Mutating a minibinder against a thiamine-binding protein domain

The target is a thiamine-binding protein domain-containing protein from the TACK group.

Target sequence, possibly one domain of the protein: MAKMVVSLSVTPLGTGSTSLSKHVKKVTDIIRESGLRYRTGAGFTDIELDSYRQLADLLDKIEKTLVDMGVQRISYVVKIDRRIDKELFIEEKIARAEGI

Starting minibinder: SYGHKLKGLSEDDRKGLVEILMFLLRNAAKSPEPQGVEVNDDYAVIIVAREGDKLKIYLIQKKKGDELELVKEVPASDFEAKAEEVKAVLEDIV

Folding the sequences together gives this model.
Amino acid sequence: MAKMVVSLSVTPLGTGSTSLSKHVKKVTDIIRESGLRYRTGAGFTDIELDSYRQLADLLDKIEKTLVDMGVQRISYVVKIDRRIDKELFIEEKIARAEGI
Amino acid sequence: SYGHKLKGLSEDDRKGLVEILMFLLRNAAKSPEPQGVEVNDDYAVIIVAREGDKLKIYLIQKKKGDELELVKEVPASDFEAKAEEVKAVLEDIV
């Protein structure tokens, strides 16, 4: 399967705190430690993935980690952007969106 | 039945995507917050989302004018009872 770009937002809920910085850091650490190319934005993290299996495994690890930290509910928003005829890269998508 | 709308997927890719979509719907069933997944390729967009107390599967077929079609709707409270029915719909369109 050609490389795709996935935009992921993970929001922990029910922690009893309005501060989510430790949870966000942990999710970012999981993505960084996966070795995948990524770019963290204000609301989403963009990730370059080669398969849906990689994405499933990443989401499983994120969920297990947050649950182990005491998170009771997790909201996921995911956009999977895939071309069948070519590989997608984060920087290329940004350049196209900006008209460059 | 719709038939496969995403192209260039092996059987393993189809299974992986169905697994992801079911994972997200199961989480969405447990929380009232808006949640969703959009899967976009050259031929179609598949969207699974929670809207209020309902879980919904949408399809956009790009060669047919990009209209949003509601393919399946179940109450979030019924997800576990209807999980195999929902999975079958996803297996059909993925």

Every structure and binding outcome here comes from prediction, and none has been measured.

We begin with Gln35→Asn, in the loop before the binder's first strand. Predicted binding is unchanged. Both residues rest against target Ser75 and hydrogen-bond to the backbone of target Tyr76, so the shorter amide seems to do the same job. The starting sequence remains the baseline.

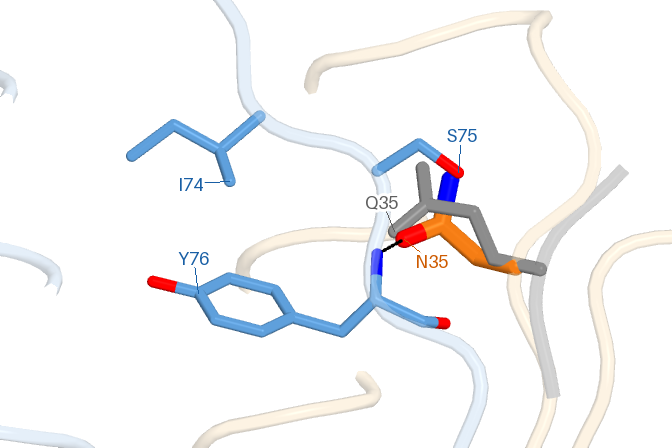
Gln35→Asn beside target Ile74, Ser75 and Tyr76, with the old side chain gray, the new one orange and target residues blue. In every panel, a dashed line is a polar contact in that particular model; only those that persist from model to model count as bonds in the text.

Next is Glu38→Tyr, in the strand itself, which leaves predicted binding about where it was. Tyrosine gives up a salt bridge to target Lys79 but still lies against it, and the backbone hydrogen bonds to target Val78 and Ile80 persist. The charge appears dispensable, and the baseline stays.

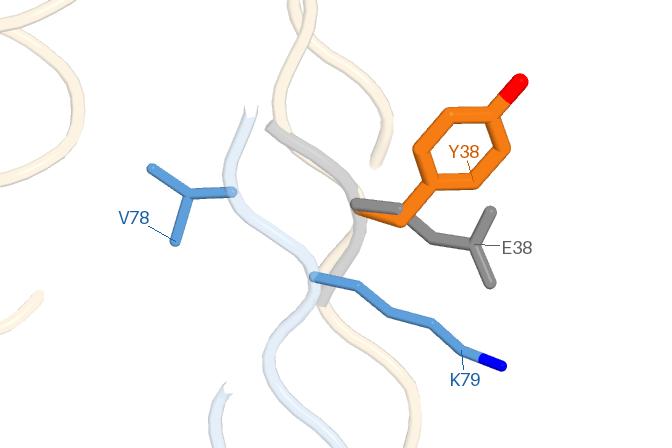
Glu38→Tyr with target Val78 and Lys79.

One position earlier, Val37→Phe reduces predicted binding. Valine sits against target Val78, whereas with phenylalanine the binder cannot be placed reliably, so we have no new contacts to read. Perhaps the ring is too bulky where the two strands meet. We keep valine.

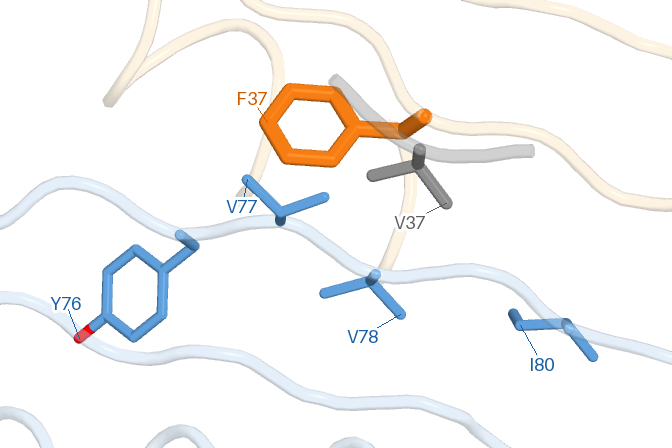
Val37→Phe among target Tyr76, Val77, Val78 and Ile80.

With Glu38→Phe, predicted binding holds steady. Like tyrosine, phenylalanine preserves the backbone pairing and lies along target Lys79 without a salt bridge. An aromatic ring can cover the hydrocarbon part of a lysine, but that brings no evident advantage here, and glutamate stays.

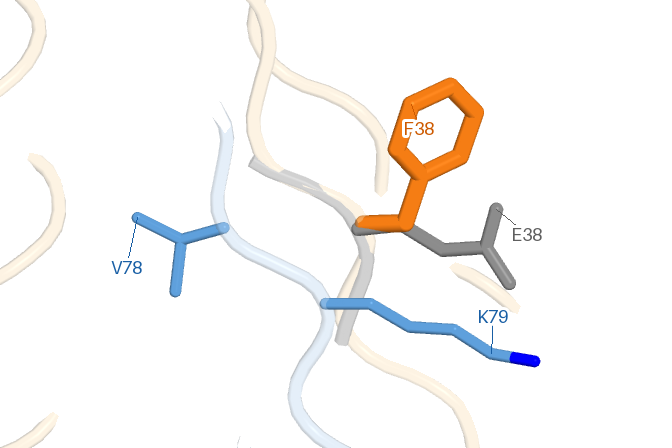
Glu38→Phe next to target Val78 and Lys79.

Now take Asp42→Pro, in the loop after the strand. Predicted binding is improved. Aspartate forms a salt bridge with target Arg83 and a hydrogen bond to the backbone of target Ile84, but it also sits near the negative charge of target Asp85. Proline trades these polar interactions for packing across target Arg82, Arg83 and Ile84. Relief of repulsion and a stiffer loop may both help, as may new contacts from binder Asp13 to target Ser51, Tyr52 and Arg53. This design becomes the baseline.

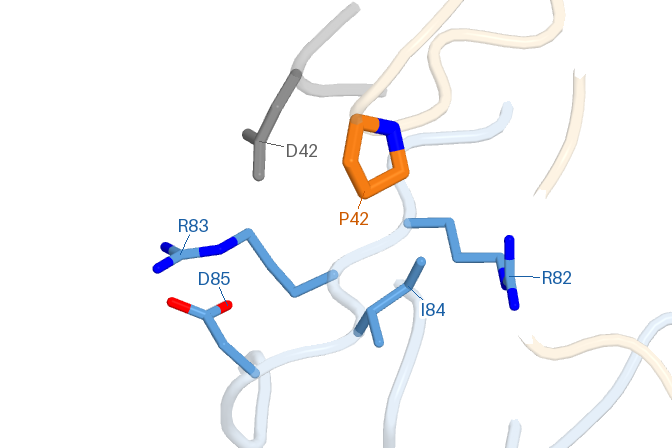
Asp42→Pro alongside target Arg82, Arg83, Ile84 and Asp85.

On that background, Leu24→Val in the binder's first helix greatly improves predicted binding. Both side chains touch target Tyr76, and elsewhere binder Pro34 and Glu38 actually lose contacts, so the contacts do not explain the gain. Possibly the smaller residue lets the helix settle more comfortably against the target's sheet. Val24 joins Pro42 in the baseline.

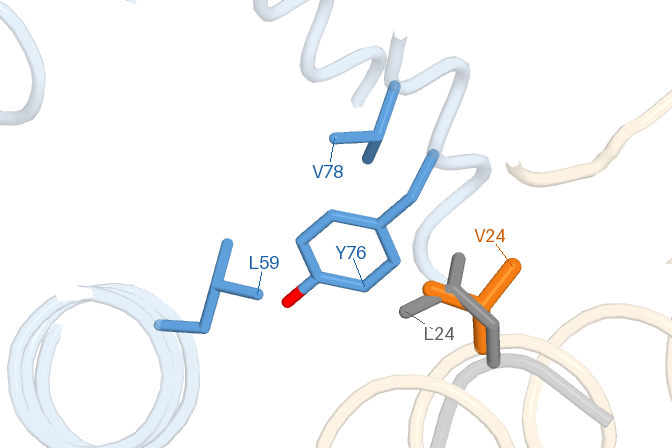
Leu24→Val with target Leu59, Tyr76 and Val78.

Earlier in the same helix comes Lys15→Pro, and predicted binding is sharply reduced. Lysine only grazes target Arg53, and proline makes no lasting contact. But proline lacks the backbone amide hydrogen that a helix uses, and binder Asp12 loses its salt bridge to target Arg53, which suggests a distorted helix. Lysine stays.

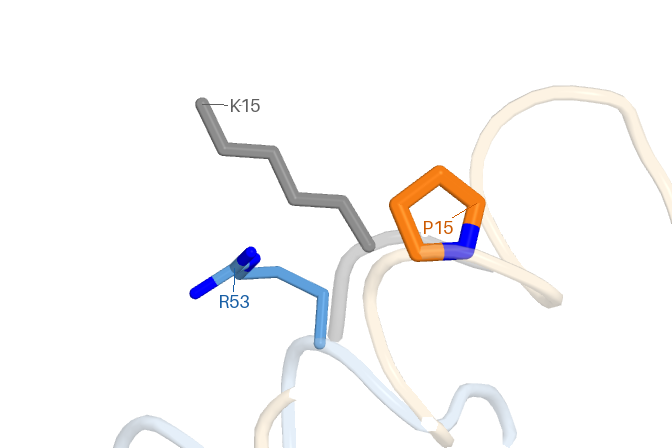
Lys15→Pro near target Arg53.

Ile20→Leu, also in this helix, greatly reduces predicted binding. Isoleucine nestles among Tyr52, Leu55, Ala56 and Leu59 on the target's helix, while the leucine design yields no trustworthy arrangement of the complex. Since the two residues are isomers, this hydrophobic patch probably selects for shape. We retain isoleucine.

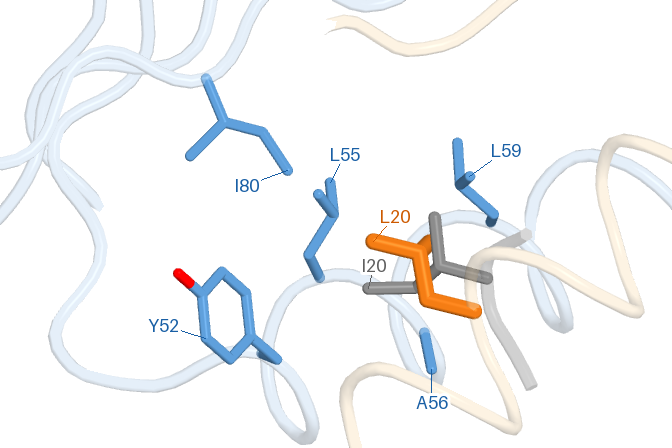
Ile20→Leu amid target Tyr52, Leu55, Ala56, Leu59 and Ile80.

Back on the strand, Glu38→Asp makes no appreciable difference to predicted binding. The backbone still pairs with target Val78 and Ile80, and aspartate touches target Lys79, which glutamate no longer does in this baseline. That contact seems to add little, and the mutation is not carried forward.

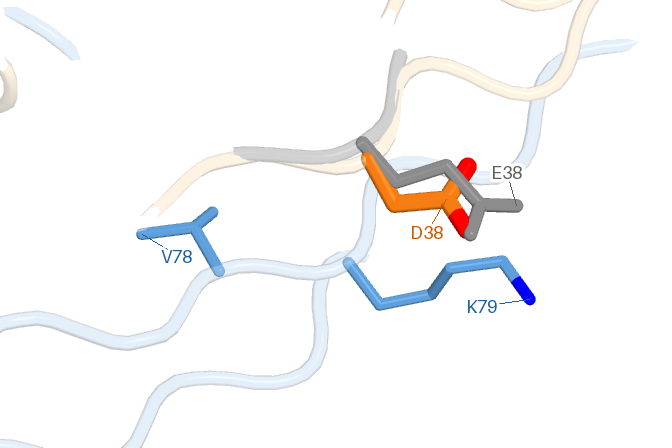
Glu38→Asp beside target Val78 and Lys79.

In the loop between helix and strand, Ser31→Leu strongly reduces predicted binding. Serine just brushes target Leu13 and Arg73, while leucine packs against both and reaches target Ile74 and Ser75. Meanwhile, binder Asp12 and Asp13 lose contacts around the start of the target's helix. Making room for leucine may shift the binder, so more local contact need not mean a better fit. Serine remains.

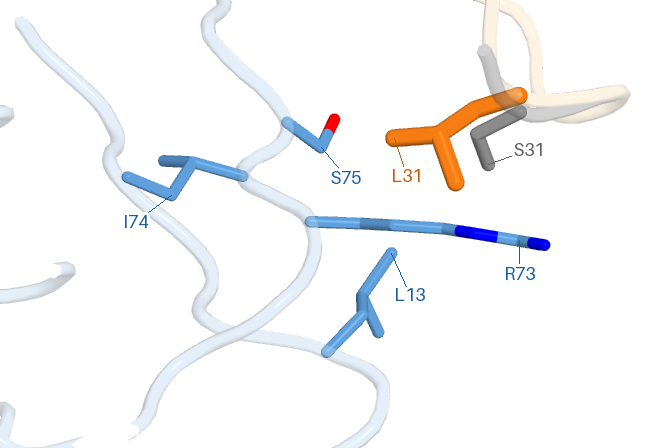
Ser31→Leu with target Leu13, Arg73, Ile74 and Ser75.

Consider Gly36→Leu, at the start of the strand. Predicted binding is greatly reduced. The backbone hydrogen bonds to target Tyr76 and Val78 survive, but the added side chain finds no packing on the target, and contacts rearrange around binder Asp12 and Asp13. There may be too little room for a large residue here, and we keep glycine.

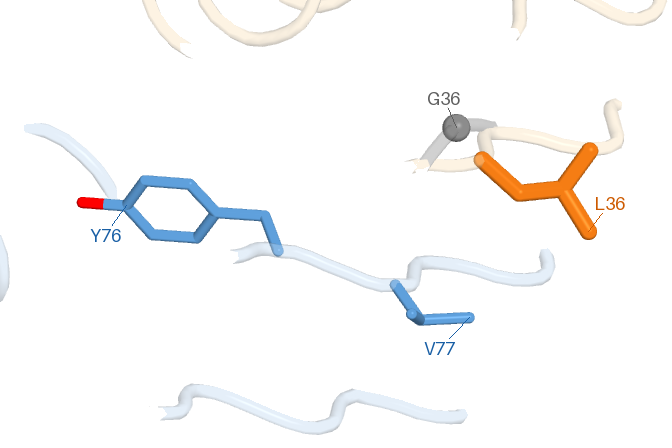
Gly36→Leu next to target Tyr76 and Val77.

With Glu38→Gly, predicted binding falls steeply. The pairing with target Val78 and Ile80 is intact, so the local contacts offer no explanation. Recall, though, that tyrosine, phenylalanine and aspartate are all tolerated. Glycine is far more flexible than any of them, so this position may need a side chain to keep the strand in shape. The baseline stands.

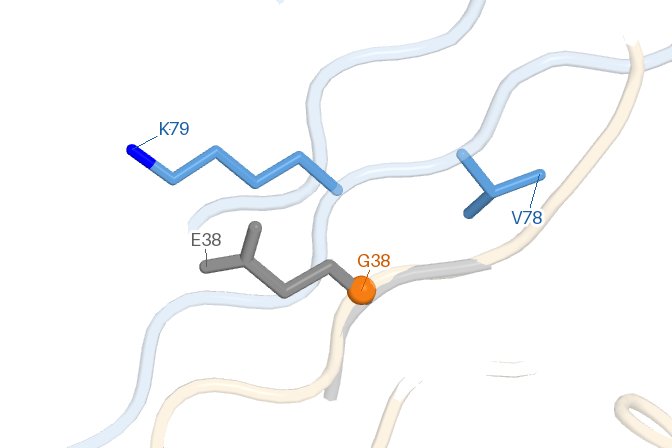
Glu38→Gly alongside target Val78 and Lys79.

At the far end of the strand, Asp41→Leu brings a large reduction in predicted binding. Aspartate hydrogen-bonds to target Tyr52 and forms a salt bridge with target Arg82, whereas leucine merely leans on the arginine. Binder Lys7 and Leu9 also lose their hold on that arginine. The carboxylate seems to organize this corner of the interface, and it stays.

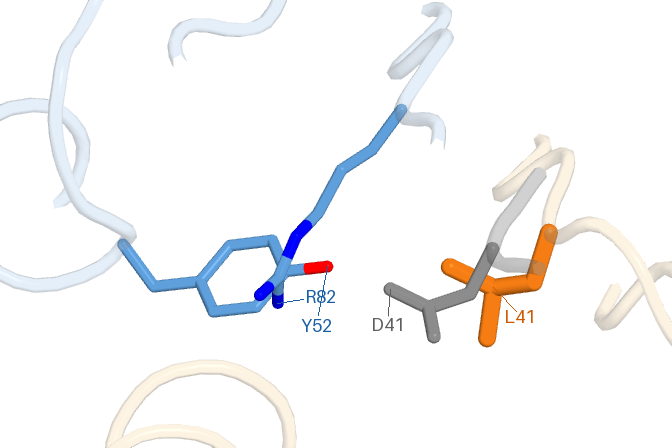
Asp41→Leu with target Tyr52 and Arg82.

Returning to the helix, Phe23→Leu improves predicted binding. Leucine touches the same target residues as phenylalanine: Leu59, Glu63 and Tyr76. Binder Asn27 gains a contact with target Ile74, although binder Asp12 and Asp13 lose some of theirs. The contacts do not settle the cause, but a smaller aliphatic side chain may fit better between the target's helix and sheet. Leu23 enters the baseline.

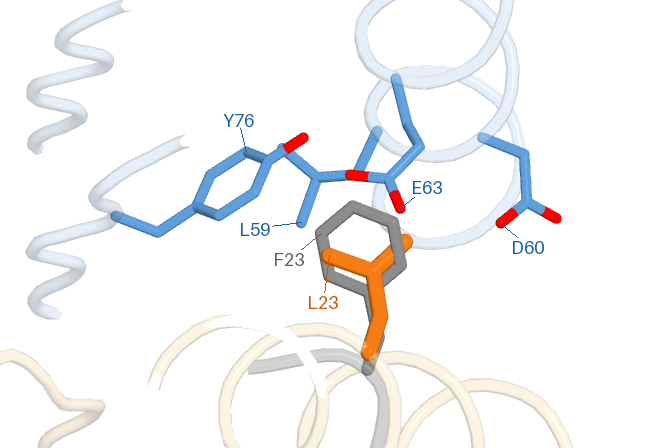
Phe23→Leu among target Leu59, Asp60, Glu63 and Tyr76.

In the loop near the binder's amino terminus, Lys7→Arg leaves predicted binding unchanged. The lysine's backbone hydrogen-bonds to target Arg82, while the new arginine hardly reaches that residue. This bond appears to matter little by itself, and the baseline keeps lysine.

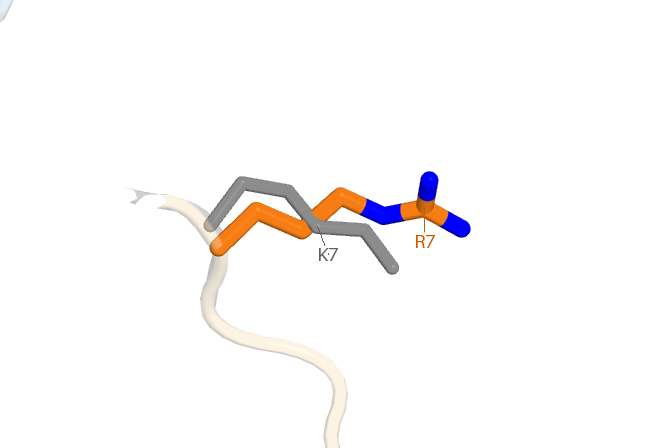
Lys7→Arg, with no target residue near enough to be drawn.

Gln35→Asn now returns on the current baseline, and predicted binding is essentially the same. Here glutamine only rests on target Ser75. Asparagine adds a hydrogen bond to the backbone of target Tyr76, and binder Glu33 and Pro34 gain contacts too. These loop interactions apparently bring little net benefit, so glutamine remains.

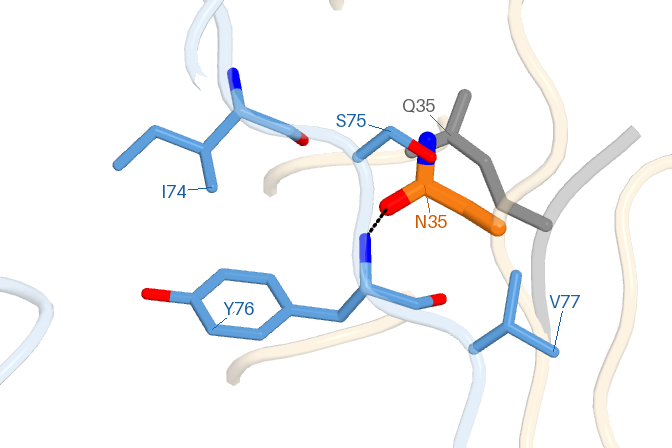
Gln35→Asn with target Ile74, Ser75, Tyr76 and Val77.

For Gly8→Gln, in the amino-terminal loop, predicted binding stays level. The backbone hydrogen bond to target Arg82 persists, and glutamine adds a contact with target Ile84. There seems to be room for a side chain without any need for one, and the baseline stays.

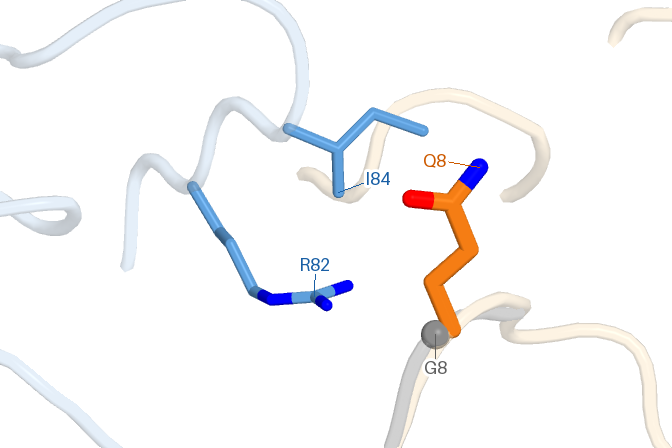
Gly8→Gln near target Arg82 and Ile84.

In the strand, Asp41→Thr reduces predicted binding. Threonine still touches target Arg82 but loses both the salt bridge to it and the hydrogen bond to target Tyr52. The penalty is smaller than with leucine, yet a neutral hydroxyl apparently cannot stand in for the carboxylate. Aspartate is retained.

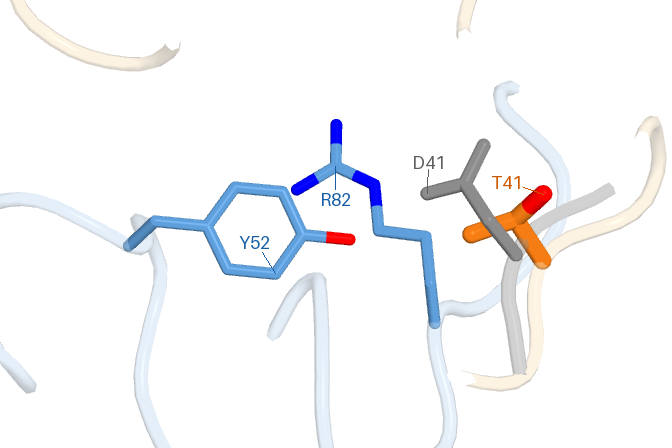
Asp41→Thr beside target Tyr52 and Arg82.

The best design overall carries Phe23→Leu, Leu24→Val and Asp42→Pro, and its predicted binding is greatly improved over the start, with a confidently modelled interface.

Final minibinder: SYGHKLKGLSEDDRKGLVEILMLVLRNAAKSPEPQGVEVNDPYAVIIVAREGDKLKIYLIQKKKGDELELVKEVPASDFEAKAEEVKAVLEDIV

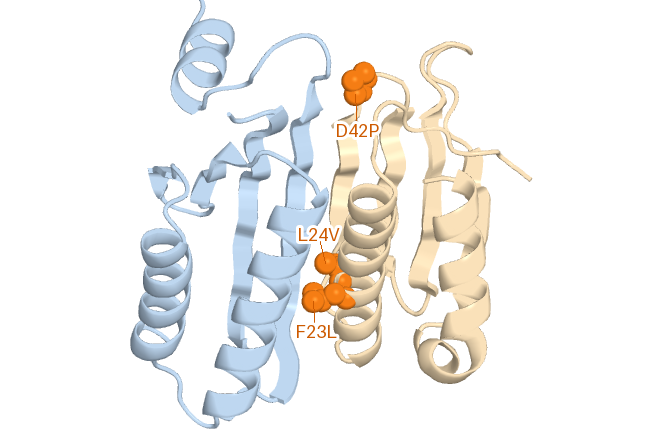
The whole final complex, with the target pale blue, the binder pale orange and the side chains that differ from the start as orange spheres.

So what does this target want? The predictions favor a binder that lays a helix against the target's helix and sheet, and pairs a strand with the sheet's edge from target Tyr76 to Arg82. On the binder's helix, they favor hydrophobic side chains of the appropriate shape: isoleucine at 20, leucine at 23 and, with the largest gain, valine at 24.

Along the binder's strand, they favor glycine at 36, a compact valine at 37, and a side chain at 38, whether acidic or aromatic. Binder Asp41 supplies the carboxylate for target Tyr52 and Arg82, while Pro42 offers packing without a negative charge near target Asp85. Binder positions 7, 8 and 35 tolerate the mutations tried.

The predictions argue against proline at binder position 15, leucine at 20, added bulk at 31, 36 or 37, glycine at 38 and loss of the carboxylate at 41. Across these designs, side-chain fit and a steady backbone appear to count for more than extra contacts.